# Designing a minibinder for a Paracoccaceae histidine phosphatase family protein

Target, a histidine phosphatase family protein from Paracoccaceae: MRRLILMRHAKSSWSDPEQRDLDRPLNRRGRRGAGLIGRWLKSKGYEPDHALVSNARRAQETWSRVVEKIGGTPTTYVTELYQADTAAILAAVQRAPDVAQLLVLGHQPGIGSFARFILASPPEDAAFEKFPTGATAVIDFDAATWSEVALGSGRLHDFVVPRALE

Starting minibinder, 80 residues: QLTAEELLAALRAERRSERDRIGRRLAAVVRRFIDENDLGGAEEMEQNPAFVPLEDAADEFLDRAYREIDKRLQRRLRRQ

All structures and binding outcomes here are computed predictions, untested by experiment.

## Candidate 1: A28F/E46Y/E55Q/Y66H

The A28F/E46Y/E55Q/Y66H mutant should bind the target less avidly than the starting design, which remains the working design. No reliable pose emerges, so the old contacts are the only guide. Binder E46 (helix 2) and E55 (helix 3) form salt bridges with target R31 and R29, respectively, and binder Y66 hydrogen-bonds to target Q83. Neutralizing the acids may be costly, but the changes cannot be separated.

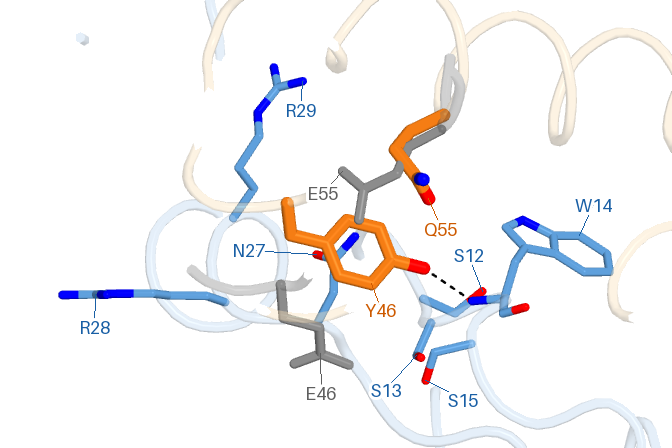
E46Y and E55Q near target N27, R28 and R29, with old side chains gray, new ones orange and target residues blue. These views use one predicted model apiece and draw its polar contacts as dashes; the description keeps to bonds found in a majority of the models.

## Candidate 2: R24L/A28F/D59Y/D70W

The R24L/A28F/D59Y/D70W variant shows sharply reduced predicted binding and is dropped. Its placement on the target is uncertain. Binder R24, A28 and D70 only graze the target, whereas D59 on helix 3 pairs with target K11 and hydrogen-bonds to target W14. Tyrosine cannot supply that charge, and the added aromatic bulk may also crowd the interface.

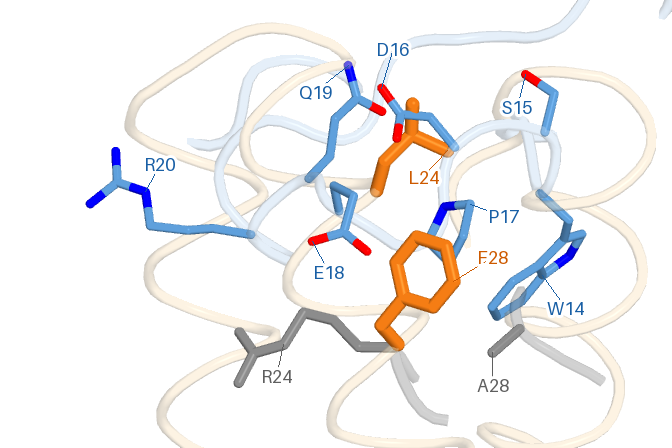
A28F and R24L laid onto the earlier design's pose, near target P17, Q19 and R20.

## Candidate 3: A42S/E55L/D56E/D59Q

According to the prediction, A42S/E55L/D56E/D59Q makes the binder worse at holding the target, so the working design stands. The model finds no dependable pose. Binder E55, D56 and D59 form an acidic patch facing target K11 and R29, while binder A42 rests on target S15. Neutralizing part of the patch and lengthening the remaining acid plausibly spoils the charge match.

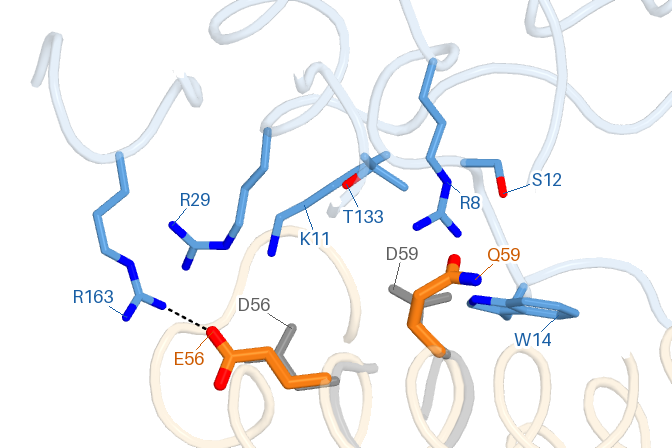
D59Q and D56E beside target K11, W14 and R29.

## Candidate 4: R16V

The R16V mutant should bind about as well as the working design, and is not kept. On helix 1, binder R16 lies against target Y82, which the shorter valine only brushes. Binder R12 loses its salt bridge to target D85, while binder R19, V30 and E55 gain contacts with target Q83, W14 and N27, respectively. These shifts may offset one another.

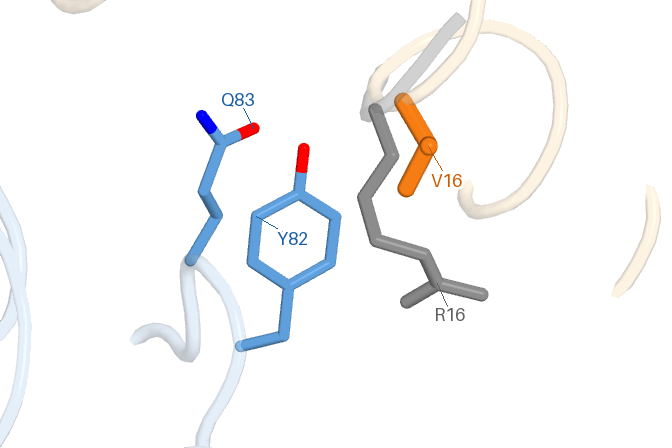
R16V next to target Y82 and Q83.

## Candidate 5: R16V/R19S/A28W/Y66I

The R16V/R19S/A28W/Y66I variant shows reduced binding in the model and is set aside, with no trustworthy pose. R16V alone is neutral, which points toward the other changes or their combination. Shortening binder R19 and replacing Y66 could leave target Q83 uncovered, while tryptophan at binder position 28 adds considerable bulk near target P17.

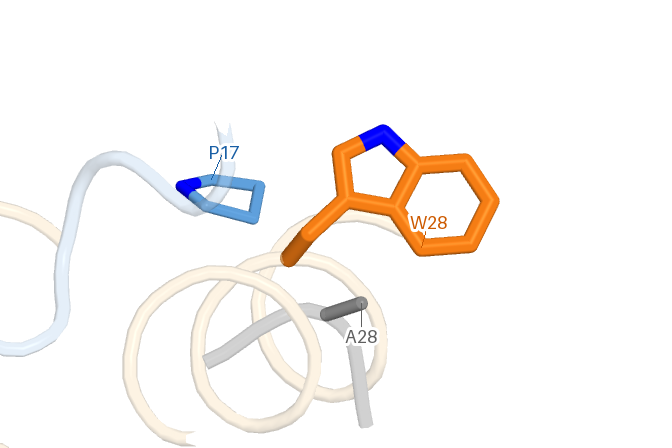
A28W laid onto the earlier design's pose, beside target P17.

## Candidate 6: L26D/A27V/Q47Y/R67E

According to the prediction, L26D/A27V/Q47Y/R67E makes the binder much worse at holding the target, and it is discarded. No clear docking is found. Binder L26 and A27 on helix 1 sit against target W14, and binder R67 against target P109. An aspartate in place of leucine beside the tryptophan ring is a likely liability, though nothing isolates it.

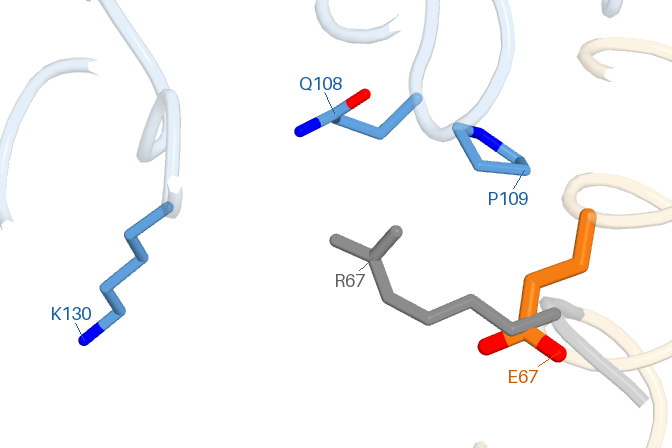
R67E laid onto the earlier design's pose, near target Q108, P109 and K130.

## Candidate 7: M45H

The M45H mutant should bind more avidly than the working design, and replaces it. On helix 2, binder M45 only skims target W14, whereas histidine settles against target S15. Its compact, polar ring may suit this loop better than a flexible methionine. Binder V30 also gains packing on target W14, binder Q47 meets target R28, and binder E55 hydrogen-bonds to target N27. The salt bridge from binder E46 to target R31 disappears, so it seems dispensable.

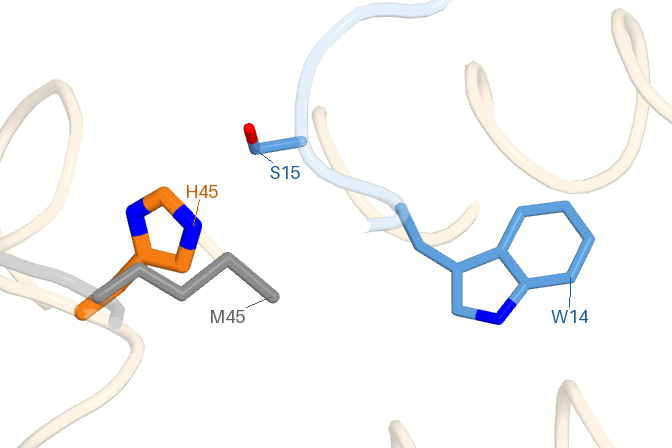
M45H beside target W14 and S15.

## Candidate 8: V52L/D59E/E60I/D63L

The V52L/D59E/E60I/D63L variant shows much weaker predicted binding, leaving the M45H design in place. Its pose is unresolved. Along helix 3, binder D59, E60 and D63 pair with target K11, K130 and R8, respectively. E60I and D63L offer hydrocarbon to positive charges, and D59E moves a carboxylate outward, so a poorer electrostatic fit is a reasonable inference.

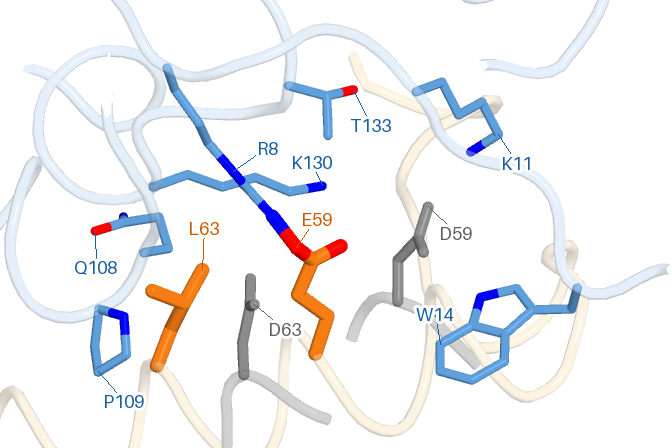
D59E and D63L near target R8, K11, W14 and K130.

## Candidate 9: E5A/R15F

According to the prediction, E5A/R15F makes the binder better at holding the target, and both changes carry forward. Binder position 5 makes no lasting contact before or after. By now binder R15 only grazes target Q83 and D85, and phenylalanine finds no stable partner. Elsewhere, binder D70 gains packing on target P109 as Y66 loses it, and binder Q74 hydrogen-bonds to target D85. Direct contacts of these helix 1 changes do not explain the gain.

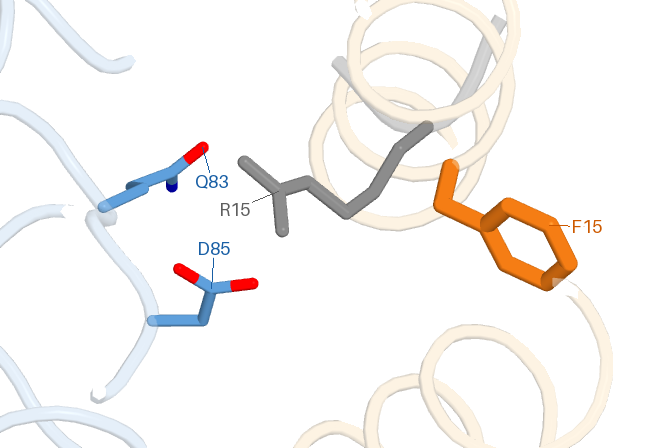
R15F near target Q83 and D85.

## Candidate 10: A27G/R31E/D59E/Y66M

The A27G/R31E/D59E/Y66M mutant should bind far less avidly than the working design and is not retained. The complex cannot be modelled with confidence. Glycine removes the methyl group that binder A27 sets against target W14 and P17. R31E reverses the charge of a binder residue that hydrogen-bonds to the target S15 backbone, and D59E may disturb the fit to target K11 and W14. Any of these could contribute.

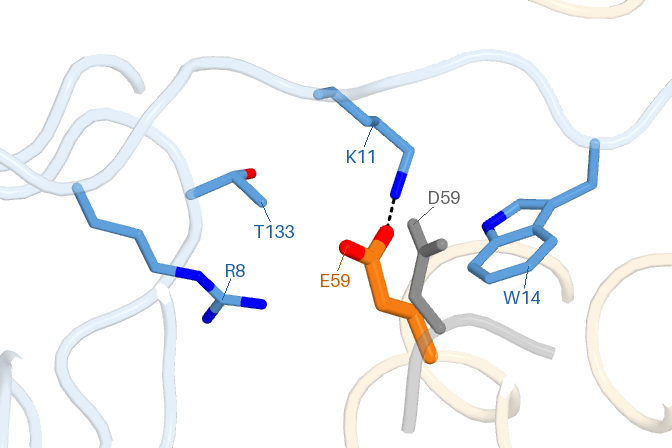
D59E among target R8, K11, W14 and T133.

## Candidate 11: R19M

The R19M variant shows a large drop in predicted binding and is rejected. Binder R19 on helix 1 lies against target Q83, and with methionine no convincing pose remains. Methionine keeps a long side chain but lacks the charge and hydrogen-bond donors. The loss belongs to this change in this particular sequence, though the old packing contact hardly explains its size.

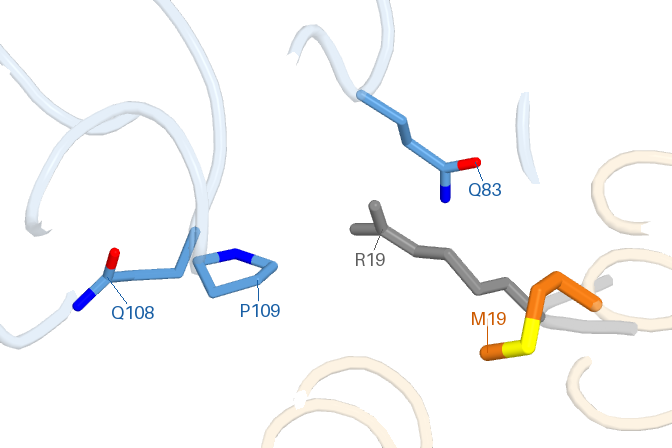
R19M near target Q83, Q108 and P109.

## Candidate 12: G23I/A27Q/Y66G/K71A

According to the prediction, G23I/A27Q/Y66G/K71A improves the binder's hold on the target, and this becomes the working design. On helix 1, binder I23 packs against target W14 and D21, where glycine offered almost nothing. Binder Q27 keeps alanine's contacts with target W14 and P17 and adds hydrogen bonds to the target backbone at P17 and Q19. On helix 3, binder Y66 was already only loosely engaged, and position 71 stays clear of the target.

Binder V30 shifts from target W14 to P17, where binder I34 joins it. Binder R31 trades its bond to target S15 for a salt bridge with target E18, and binder R16 leaves target Y82. A closer fit to the loop probably underlies the gain, although no single change can take credit.

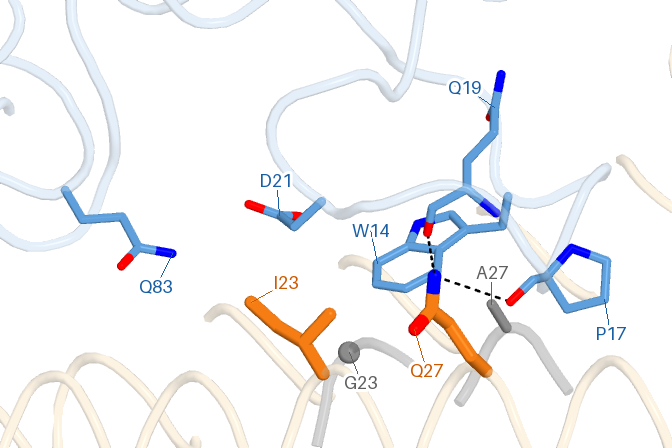
A27Q and G23I beside target W14, P17, Q19 and D21.

## Candidate 13: R19S/I23V/E55L/D63Q

The R19S/I23V/E55L/D63Q mutant should bind much less avidly than the working design, which stays unchanged. No reliable pose is obtained. Binder E55 now hydrogen-bonds to the target W14 backbone and to target N27, which leucine's side chain cannot do. D63Q removes the charge facing target R8, I23V trims the packing on target W14, and serine is probably too short to reach the target Q108 backbone as binder R19 does.

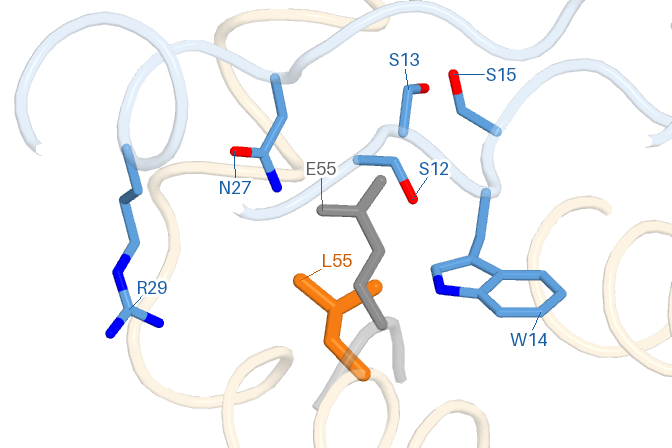
E55L near target S13, W14, N27 and R29.

## Candidate 14: A4R/L11Q/R19M/I34K

The A4R/L11Q/R19M/I34K variant shows improved predicted binding, and all four helix 1 changes are adopted. Binder K34 preserves isoleucine's packing on target P17 and adds a hydrogen bond to the target S15 backbone, a good use of lysine's hydrocarbon stem and polar tip. Binder F15 now rests on target P109, while binder positions 4 and 11 have no persistent contacts.

Binder M19 only brushes target Q83 and loses arginine's bond to the target Q108 backbone. R19M, so damaging alone in candidate 11, is tolerated here, perhaps because the strengthened loop contacts now hold the pose.

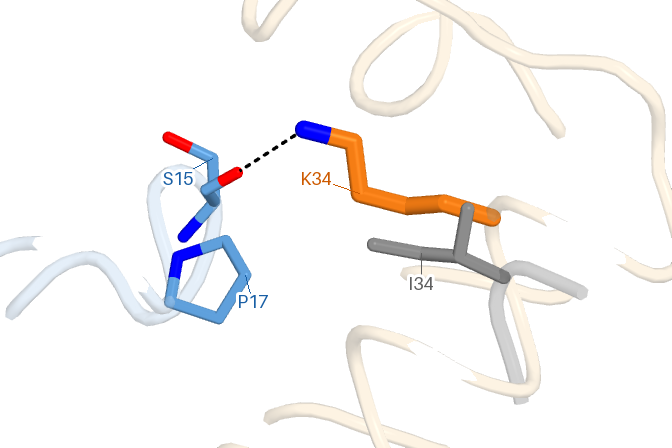
I34K beside target S15 and P17.

## Candidate 15: R12K/F15A/R31F/R67M

According to the prediction, R12K/F15A/R31F/R67M weakens the binder's hold, so it is not kept. Binder K12 retains the salt bridge to target D85, and position 67 stays marginal. Binder A15 no longer reaches target P109. Binder F31 still covers target P17 but loses the bond to its backbone and the salt bridge to target E18, and binder F51 leaves target W14. These losses apparently outweigh new contacts from binder R16, D70 and Q74 to target Q83, S113 and F117.

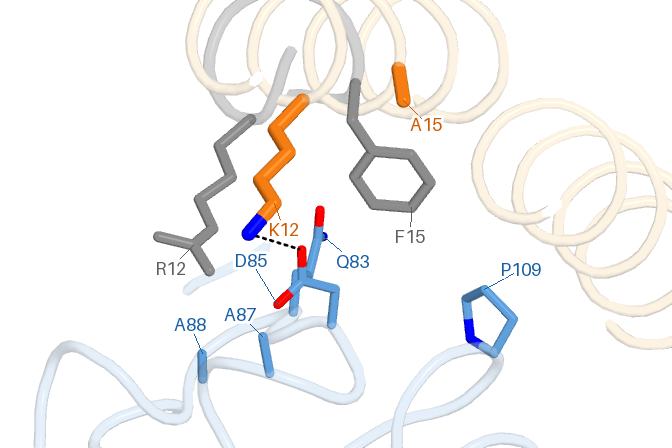
R12K and F15A near target Q83, D85 and P109.

## Candidate 16: A42L/E60Y/D63R/D70L

The A42L/E60Y/D63R/D70L mutant should bind far less avidly than the working design and is dropped, with its pose undetermined. Binder A42 and E60 make only glancing contact, and binder D70 lies on target P109. D63R is the clearest suspect, since it replaces the salt bridge to target R8 with a likely repulsion between arginines.

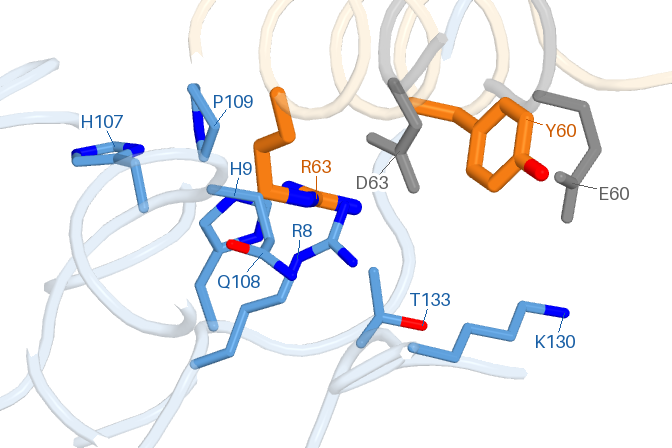
D63R and E60Y laid onto the earlier design's pose, near target R8 and K130.

## Candidate 17: R12N/V30I/E55P/D63N

The R12N/V30I/E55P/D63N variant shows greatly reduced binding in the model and is not adopted. No credible pose survives. The asparagines cannot form the salt bridges that binder R12 and D63 make with target D85 and R8, and V30I adds bulk against target P17. Proline at binder position 55 cannot reproduce the hydrogen bonds to target W14 and N27, and may distort helix 3.

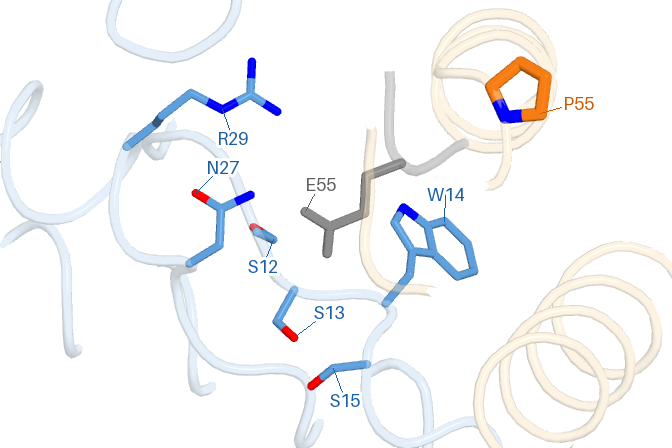
E55P laid onto the earlier design's pose, near target W14, S15 and N27.

## The resulting design

Candidate 14 is the best overall, with a confidently modelled interface and far better predicted binding than the start. It carries A4R/E5A/L11Q/R15F/R19M/G23I/A27Q/I34K/M45H/Y66G/K71A.

Final sequence: QLTRAELLAAQRAEFRSEMDRIIRRLQAVVRRFKDENDLGGAEEHEQNPAFVPLEDAADEFLDRAGREIDARLQRRLRRQ

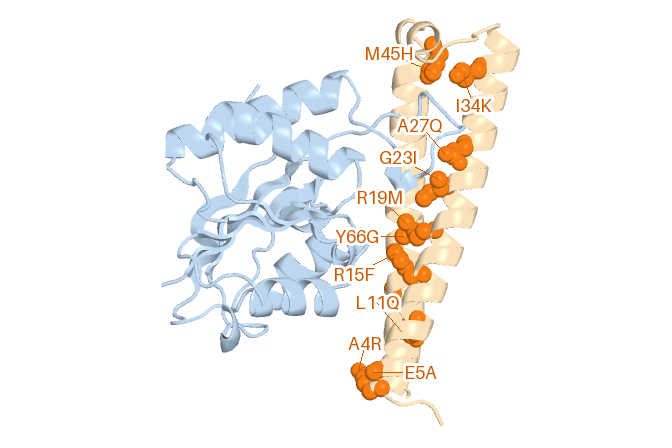
The final complex, with the target pale blue, the binder pale orange and side chains that differ from the start as orange spheres.

## What this target wants from a binder

The predictions favor enclosing the target loop from W14 to Q19. Target W14 takes nonpolar packing from binder I23, L26, F51, A58 and L62, and target P17 from binder V30. The loop backbone suits side chains that both pack and hydrogen-bond: binder Q27, R31, K34 and H45, with R31 also pairing with target E18.

They also favor an acidic face on helix 3. Binder D56, D59 and D63 meet the basic patch of target R29, K11 and R8, while binder E55 bonds to target W14 and N27. Every candidate altering these acids fares worse, though always with other changes present. Further contacts come from a positive side chain at binder position 12 for target D85, binder F15 and D70 on target P109, and binder R16 on target Y82.

The models argue against neutralizing or reversing the acidic face, placing charge amid the packing on target W14, or stripping hydrogen-bonding groups from around the loop. Aromatics at binder position 28 appear only in poorer candidates. Binder position 19 depends on context, with methionine tolerated only in a design that grips the loop more extensively.